# Editing a nanobody against a DUF5655 domain-containing protein

The target is a DUF5655 domain-containing protein from Nitrososphaerota: MNRSYDDFMKEANPKVQPLMDSLRKFCFSLGSNVIEDVRMHRVVFCKSFAFRWFVDVEPQNDSVLLKIQKNRKETQTVQLGLDQDLDKTQALIREAYSSIH

The starting nanobody, numbered sequentially rather than by an antibody scheme: EVQLQASGGGFVQPGGSLRLSCAASGATSSNYVMGWFRQAPGKEREFVSAIIVGGGDTHYYADSVKGRFTISRDNSKNTVYLQMNSLRAEDTATYYCAWFDRDDDDDGFRYWGQGTQVTVSS

Backbone model:
């Protein structure tokens, strides 16, 4: 079995775990068709029917770096601090999710 | 450039079994996703199963095939298999394999095989 999210997070700074967990929970709340792909240094969330990613989440030492798909050719990069309000970021992720057909 | 060859289709009666193979050539990544899709005449192509490869394997199945189909790979080859058991008439379709490199920024499955026909009929 591929690396689990829990095993992946053992190598990340514990400070970012609440933020990573919150982003993960939000991504799964978008739909039953959400797939988590845990890679070497980041977690990628995709729509299962086509395996098209909508957000790429990389824990850093005291922040989380997100790449959010704007369209097939363009991504938006967002760096989140540990106590940053997530409303705008969640709206961007939801838009990316909704734009994939 | 990755090229995919799907094979193993055929005619089978309801309740029967078939094993599909998809061989990839030109692939240089050990971190990839390989999947099976199917399309019946007049219908949209639908997801069947996928395997996420990299350090270990993760398997996904469409609800309509869970418990009947099993995706697997040969550890020594770039070949993925779909074991299809308890086949039903509604499984009749052209089955396509697809592949993408997990380390690329590509959007979805980039490479597709030409497909293999599965016909389930009494």
């Amino acid at each position: 079995m591929n690396r689990s999210y829990d095993d992946f997070m053992k190598e990340a700074n514990p400070k970012v775990q609440p933020l990573m967990d919150s982003l993960r929970k939000f991504c799964f709340s978008l739909g039953s068709n959400v797939i988590e792909d845990v890679r070497m240094h980041r977690v990628v969330f995709c729509k299962s029917f086509a395996f098209r990613w909508f957000v790429d989440v990389e824990p850093q030492n005291d922040s989380v770096l997100l790449k959010i798909q704007k369209n097939r050719k363009e991504t938006q990069t967002v760096q989140l601090g540990l106590d940053q309000d997530l409303d705008k970021t969640q709206a961007l992720i939801r838009e990316a999710y909704s734009s994939i057909h | 450039e990755v090229q995919l060859q799907a094979s193993g289709g055929g005619f089978v009666q309801p309740g029967g079994s078939l094993r599909l193979s998809c061989a990839a050539s030109g692939a240089t990544s050990s971190n990839y996703v390989m999947g099976w899709f199917r399309q019946a005449p007049g219908k949209e192509r639908e997801f069947v199963s996928a395997i996420i490869v990299g350090g270990g394997d993760t398997h996904y199945y469409a609800d309509s095939v869970k418990g009947r189909f099993t995706i697997s790979r040969d550890n020594s080859k770039n070949t993925v298999y779909l074991q299809m058991n308890s086949l039903r008439a509604e499984d009749t379709a052209t089955y396509y394999c697809a592949w993408f490199d997990r380390d690329d920024d590509d959007d979805g499955f980039r490479y597709w095989g030409q497909g293999t026909q599965v016909t389930v009929s009494s």

Every structure and outcome here comes from computation, and no affinity is measured.

## Step 1: p.Gly56Ser

The binder's Gly56, in CDR2, hydrogen-bonds through its backbone to target Asn2. What does a small polar side chain do here?

Result: Computed binding holds steady, and the starting sequence remains the working design. Ser56 makes the same backbone bond, so its hydroxyl seems to add nothing.

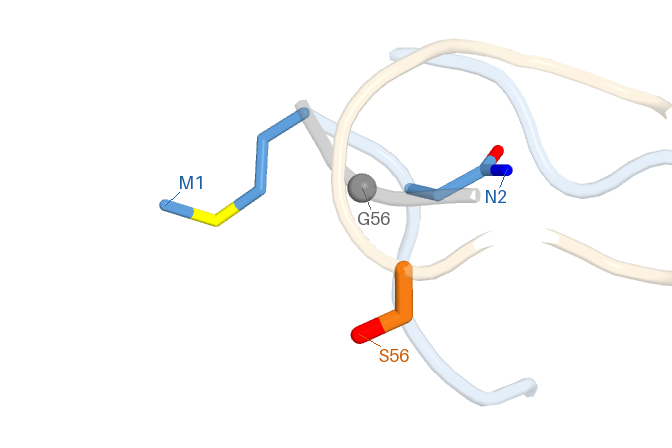
The edit p.Gly56Ser beside target Met1 and Asn2, with the old side chain in gray, the new one in orange and target residues in blue. In every panel, a dashed line is a polar contact in that particular model; the text counts only contacts that most of the models share.

## Step 2: p.Asp107Ser

In the binder's CDR3, Asp107 lies against target Arg52 and forms salt bridges with it and Arg72. How much does its charge matter?

Result: Computed binding is about level, and the edit is not kept. Ser107 loses the salt bridges but rests against target Trp53 and hydrogen-bonds to its backbone. The backbones of binder Asp105 and Gly108 also gain bonds, to target Trp53 and Phe51 respectively, which may offset the loss.

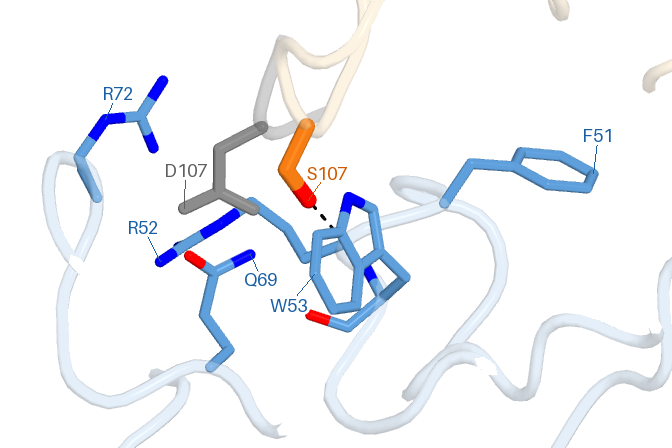
The edit p.Asp107Ser with target Phe51, Arg52, Trp53, Gln69 and Arg72.

## Step 3: p.Gly108Asp

The binder's Gly108, also in CDR3, only grazes target Ala50, Phe51 and Arg52. What follows when an already acidic loop takes another carboxylate?

Result: Computed binding goes up sharply, and this becomes the working design. The nanobody settles into a different pose, with binder Phe100 leaving target Phe51 for Arg39 and Trp53, and binder Asp107 now pairing with target Arg42.

Asp108 itself just brushes target Arg52 and Trp53, so its own contacts do not explain the gain. Replacing a flexible glycine may favor a better-fitting loop shape, and the extra negative charge may suit this arginine-rich surface.

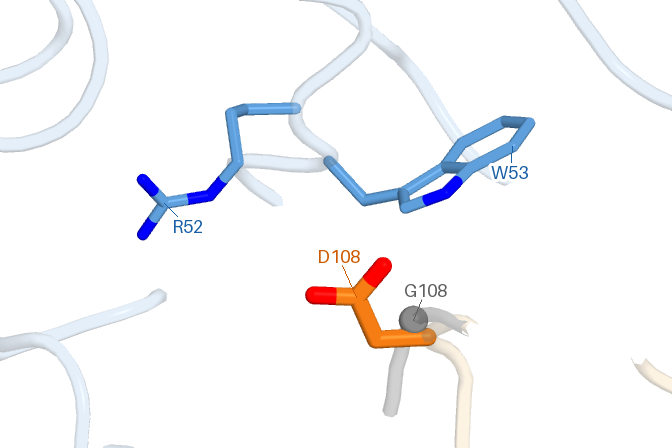
The edit p.Gly108Asp near target Arg52 and Trp53, with the old binder laid onto the new pose.

## Step 4: p.Asp107Glu

The binder's Asp107 now bridges to target Arg42 while sitting near the like charge of target Asp56. What happens when its carboxylate extends one carbon farther?

Result: Computed binding goes down, and Asp107 stays. Glu107 loses the salt bridge and makes only glancing contact with target Trp53 and Lys67. In this pose, the placement of the charge appears to matter.

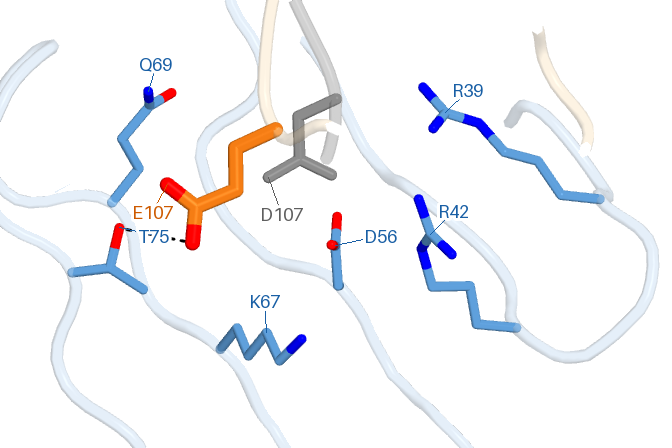
The edit p.Asp107Glu among target residues including Arg39, Arg42, Asp56 and Lys67.

## Step 5: p.Asp107Gln

A neutral amide at binder position 107 gives up both the attraction to target Arg42 and the repulsion from target Asp56. Which counts for more?

Result: The edit is dropped because computed binding goes down. Gln107 lies against target Trp53 and Asp56 and hydrogen-bonds to the latter, while binder Phe100 loses contact with Trp53. Both longer side chains forfeit the Arg42 bridge, suggesting that the new pose favors a short acid, although the starting pose tolerates serine.

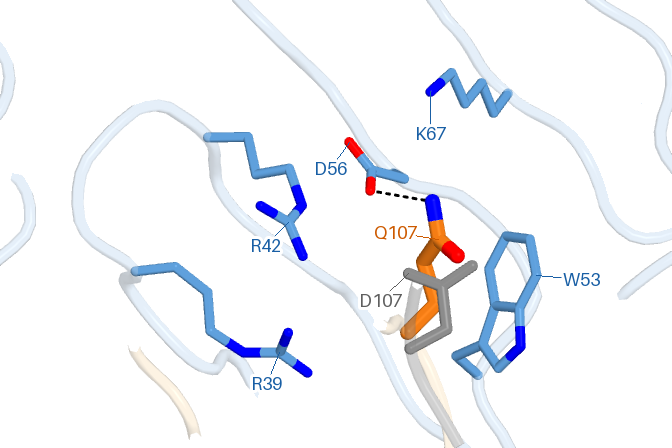
The edit p.Asp107Gln with target Arg39, Arg42, Trp53, Asp56 and Lys67.

## Step 6: p.Ala50Phe

The binder's Ala50, in CDR2, sets its methyl group against target Phe51. How does an aromatic ring fare in its place?

Result: Computed binding goes down steeply, and Ala50 is retained. No reliable pose emerges, so new contacts cannot be read. Target Phe51 is already surrounded by binder side chains, and another ring probably takes up the room it needs.

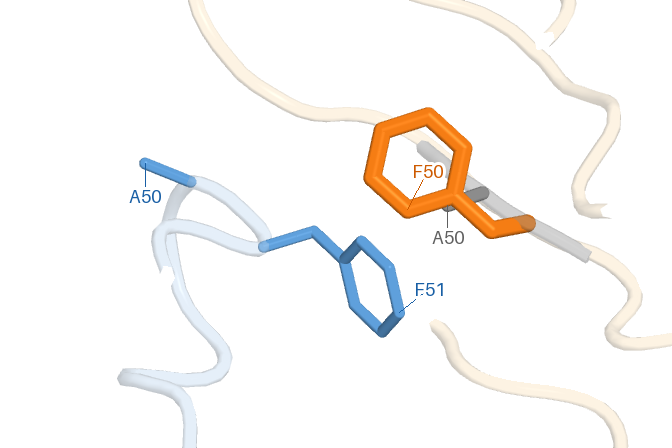
The edit p.Ala50Phe beside the target's Ala50 and Phe51.

## Step 7: p.Arg102Gln

The binder's Arg102, in CDR3, forms a salt bridge with target Asp37 and a hydrogen bond to the backbone of target Val38. It also lies near the positive charge of target Arg39. What does a neutral hydrogen-bond donor do here?

Result: Down goes computed binding, by a wide margin, and the working design keeps arginine. The variant has no dependable pose. Losing the bridge to Asp37 presumably costs much more than relief from Arg39 returns.

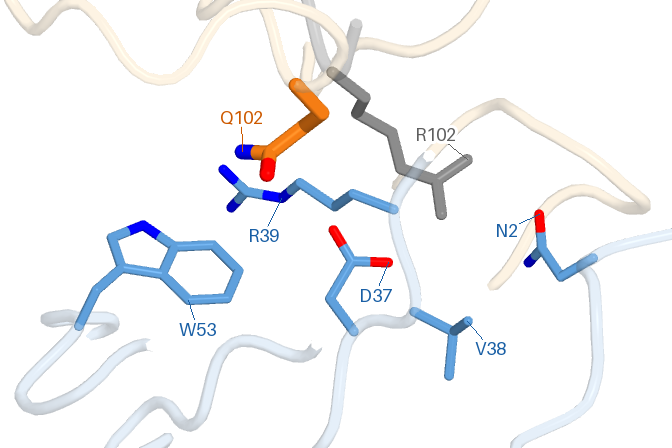
The edit p.Arg102Gln laid onto the earlier pose, near target Asp37, Val38 and Arg39.

## Step 8: p.Gly54Thr

The binder's Gly54, in CDR2, lightly contacts Met1 and Asn2 at the start of the target chain. How does a branched side chain with a hydroxyl change things?

Result: Computed binding is essentially unchanged, so Gly54 stays. Thr54 touches and hydrogen-bonds to target Asn2, and binder Asp108 gains a salt bridge with target Arg52. However, binder Gly55 loses its backbone bond to target Met1, and the changes seem to cancel.

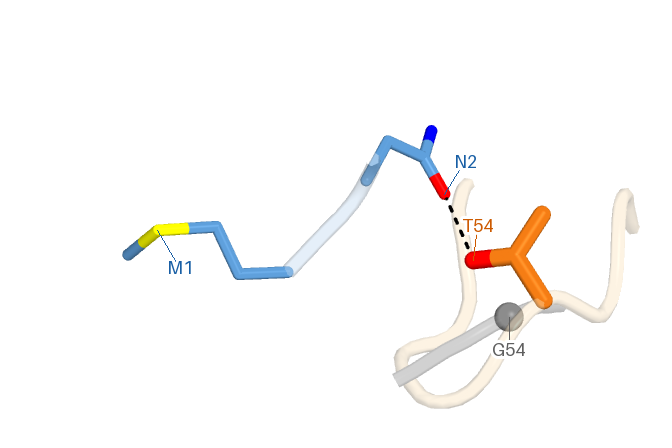
The edit p.Gly54Thr next to target Met1 and Asn2.

## Step 9: p.Gly54Val

Valine has nearly threonine's shape, with a methyl in place of the hydroxyl. What does it do at binder Gly54, beside target Met1 and Asn2?

Result: Computed binding goes down, and the edit is set aside. Val54 rests against Asn2 and takes over the backbone bond to Met1 from binder Gly55. Since threonine is tolerated, the likely problem is a wholly nonpolar side chain beside a polar amide.

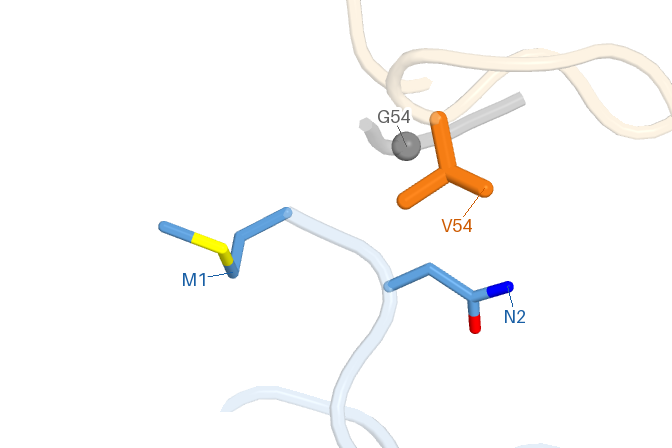
The edit p.Gly54Val with target Met1 and Asn2.

## Step 10: p.Gly54Ile

Isoleucine brings a larger hydrocarbon to binder Gly54's slight contact with target Met1 and Asn2. What is the effect of that extra surface?

Result: With isoleucine, computed binding goes down, and glycine remains. Ile54 leans on Asn2, and binder Gly55 again loses its bond to Met1. Like valine, it offers Asn2 no polar side-chain partner, which may explain the decline.

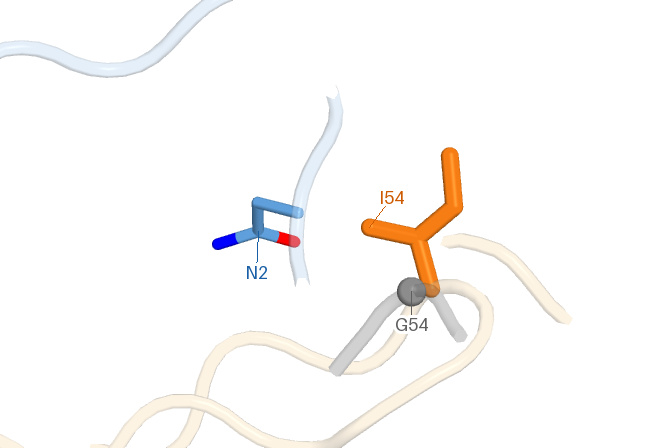
The edit p.Gly54Ile beside target Asn2.

## Step 11: p.Arg102Lys

The binder's Arg102 engages both target Asp37 and the Val38 backbone. What changes when an amine carries the positive charge instead?

Result: Computed binding goes down, though less than with glutamine, and the edit is not kept. Lys102 preserves the Asp37 bridge and lies along target Arg39, but misses Val38. Binder Gly55, Thr58 and Phe100 also lose contacts. Charge seems to hold the pose, while arginine's broad guanidinium group adds hydrogen bonding that lysine does not reproduce.

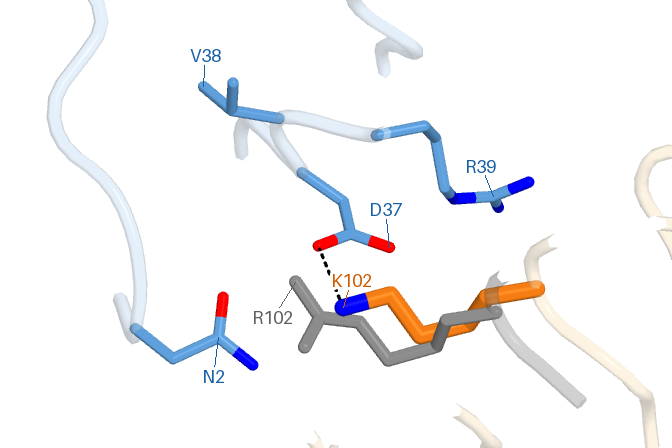
The edit p.Arg102Lys with target Asn2, Asp37, Val38 and Arg39.

## Step 12: p.Asp104Val

The binder's Asp104, in the acidic stretch of CDR3, only skims target Arg42. What comes of making it hydrophobic?

Result: The working design stands, as computed binding goes down. Val104 finds no lasting partner and the pose moves. Binder framework residue Phe37 meets target Phe49 and Ala50, while binder Phe100 leaves target Arg39 and Trp53. Aspartate may support the loop's shape or its overall attraction to the target, despite making little direct contact.

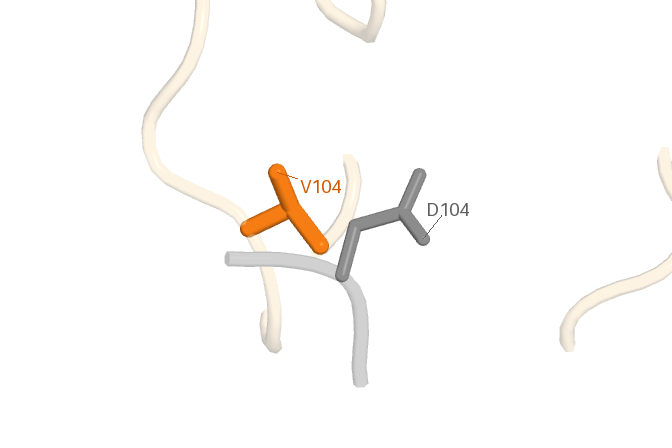
The edit p.Asp104Val, with the old binder laid onto the new pose and no target residue near enough to draw.

## Step 13: p.Phe100Gly

The ring of binder Phe100, in CDR3, rests against target Arg39 and Trp53. How does the interface respond with no side chain there?

Result: Computed binding goes down heavily, and the edit is discarded. The variant cannot be placed on the target with confidence. Glycine probably leaves a gap beside Trp53 and may also loosen the loop.

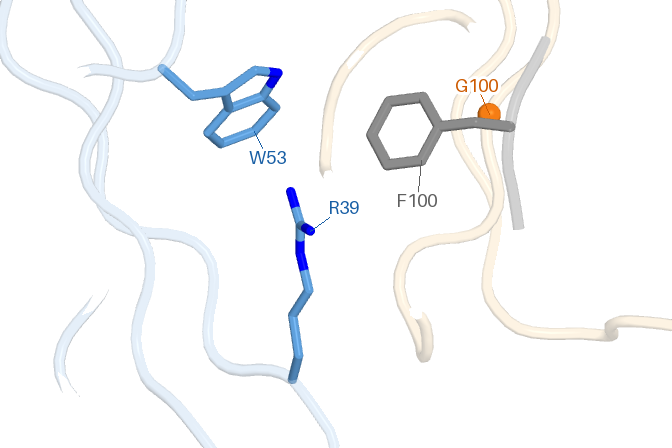
The edit p.Phe100Gly laid onto the earlier pose, beside target Arg39 and Trp53.

## Step 14: p.Asp103Ile

The binder's Asp103, in CDR3, makes a faint contact with target Met40. What does a nonpolar side chain do beside that methionine?

Result: Computed binding goes down, so Asp103 stays. The pose shifts, and Ile103 merely brushes target Arg39. Binder Tyr60 comes off target Phe51, and binder Thr58 loses its bond to target Asn2. As at position 104, the aspartate may help position the whole loop.

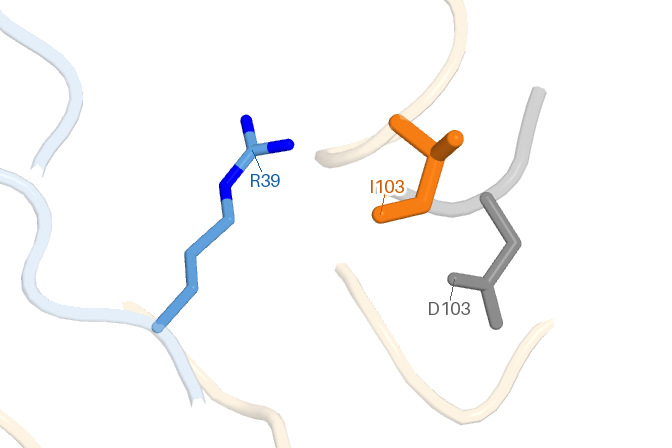
The edit p.Asp103Ile near target Arg39, with the old binder laid onto the new pose.

## Step 15: p.Arg102Tyr

Tyrosine offers a ring and a hydroxyl where binder Arg102 meets target Asp37 and Val38, close to Arg39. How does that exchange play out?

Result: By a large margin, computed binding goes down, and arginine is retained. No trustworthy pose is found. A ring could in principle stack with Arg39, but it cannot supply the charge that Asp37 appears to need.

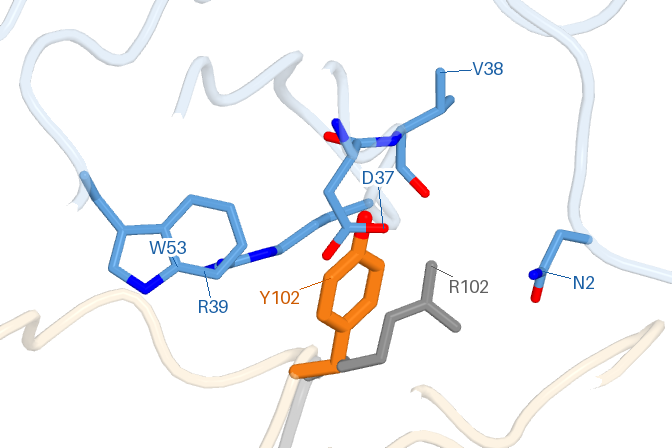
The edit p.Arg102Tyr laid onto the earlier pose, with target Asp37, Val38 and Arg39.

## Step 16: p.Arg102Ser

The binder's Arg102 reaches target Asp37 and Val38 with a long side chain. What happens with a small polar one?

Result: Computed binding goes down a long way, leaving the working design as it is. The pose becomes uncertain. Serine is uncharged and probably too short to reach either partner.

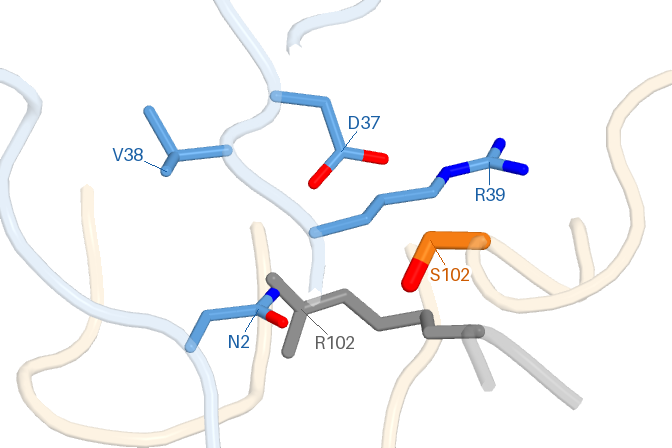
The edit p.Arg102Ser near target Asn2, Asp37, Val38 and Arg39.

## Step 17: p.Arg102Asn

Asparagine puts a compact amide in place of binder Arg102, facing target Asp37 and the Val38 backbone. How does it compare?

Result: The edit is rejected, since computed binding goes down sharply and no convincing pose remains. Every neutral replacement tried here fares much worse, whatever its size, which points to positive charge as the main requirement.

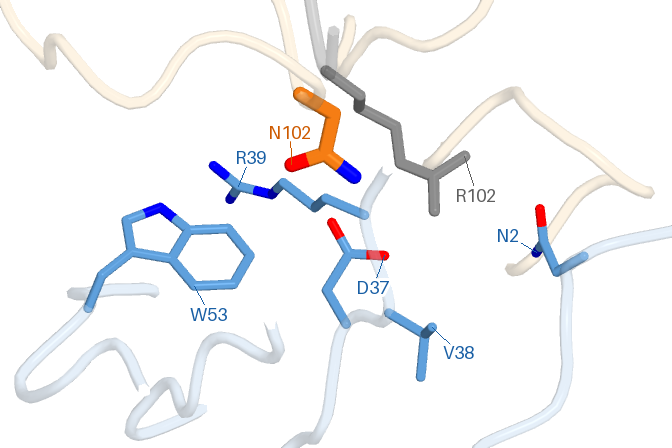
The edit p.Arg102Asn laid onto the earlier pose, with target Asp37, Val38 and Arg39.

## Step 18: p.Gly54His

Histidine is both bulky and polar. What does it do in place of binder Gly54, at the fringe of target Met1 and Asn2?

Result: Computed binding scarcely moves, and Gly54 stays. His54 lies against Asn2. Binder Gly55 loses its bond to Met1, while binder Asp106 and Asp108 gain contacts with target Arg42 and Trp53 respectively. All the replacements at position 54 lose that Gly55 bond, so polarity seems to separate their outcomes better than size or this contact does.

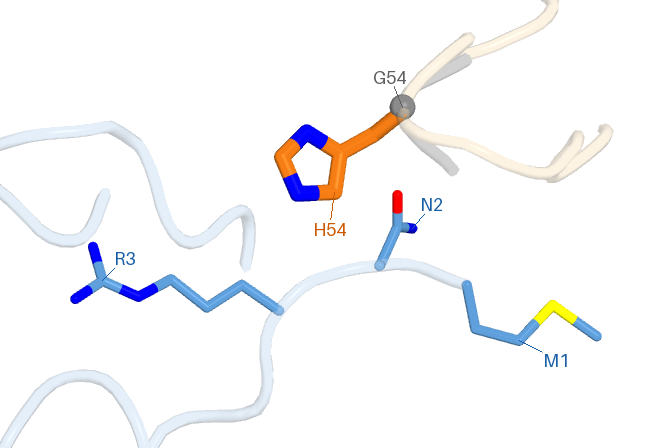
The edit p.Gly54His with target Met1, Asn2 and Arg3.

## Step 19: p.Phe100Leu

The binder's Phe100 contacts both target Arg39 and Trp53. What follows when a smaller, branched hydrocarbon replaces the ring?

Result: Computed binding goes up, and this becomes the working design. Leu100 keeps the Trp53 contact and releases Arg39. The backbones of binder Asp106 and Asp107 gain hydrogen bonds to target Arg42 and Arg39 respectively, and binder Asp108 settles against Trp53. Binder Gly55 and Thr58 lose their bonds to target Met1 and Asn2.

Leucine probably keeps the hydrophobic contact that glycine lacks, while leaving the acidic loop more room than phenylalanine does.

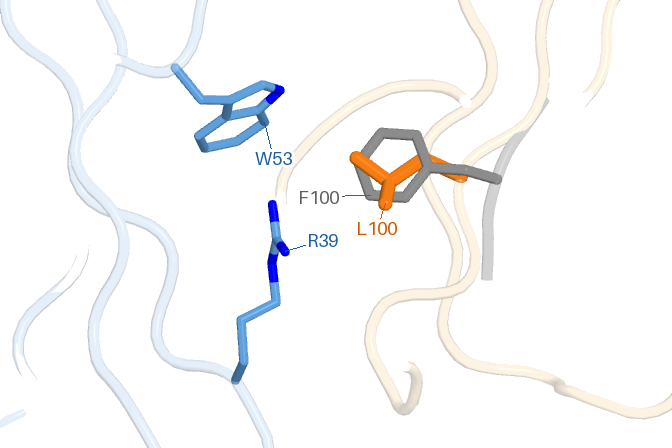
The edit p.Phe100Leu beside target Arg39 and Trp53.

## The resulting design

The best design overall carries p.Gly108Asp and p.Phe100Leu: EVQLQASGGGFVQPGGSLRLSCAASGATSSNYVMGWFRQAPGKEREFVSAIIVGGGDTHYYADSVKGRFTISRDNSKNTVYLQMNSLRAEDTATYYCAWLDRDDDDDDFRYWGQGTQVTVSS

Its computed binding is far above that of the start, and its interface is predicted with confidence.

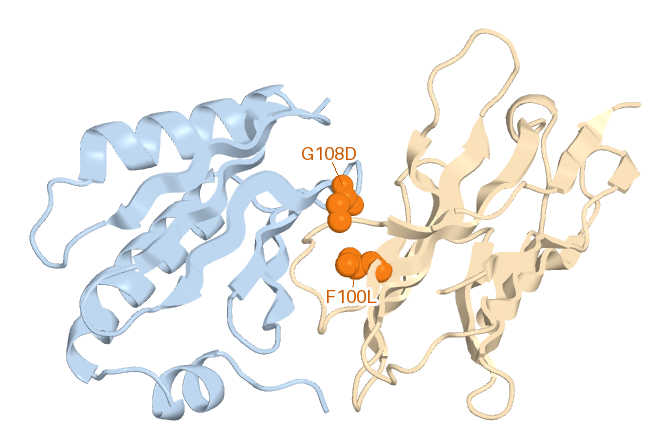
The final complex, with the target in pale blue, the binder in pale orange and the side chains that differ from the start as orange spheres.

## What this target wants from a binder

The predictions favor a hydrophobic pocket around target Phe51, formed by binder Val33, Phe47, Ala50, Ile52, Tyr60 and Phe109. Of these only Ala50 is tested, and it appears to need to stay small. Beside target Trp53, binder position 100 does best with a medium-sized hydrophobic side chain, leucine.

The favored polar anchor is binder Arg102, which pairs with target Asp37 and hydrogen-bonds to Asn2 and the Val38 backbone. Aspartates are preferred in the loop that follows. Binder Asp107 bridges to target Arg42, the backbone from Asp104 to Asp106 bonds to that same arginine, and Asp108 accompanies the more favorable pose.

The predictions argue against a ring at binder position 50, neutral residues or even lysine at 102, glycine at 100, longer side chains at 107, and branched hydrocarbons at 54, 103 or 104. Near the start of the target chain, the polar edits at binder positions 54 and 56 are tolerated but bring no computed gain over glycine.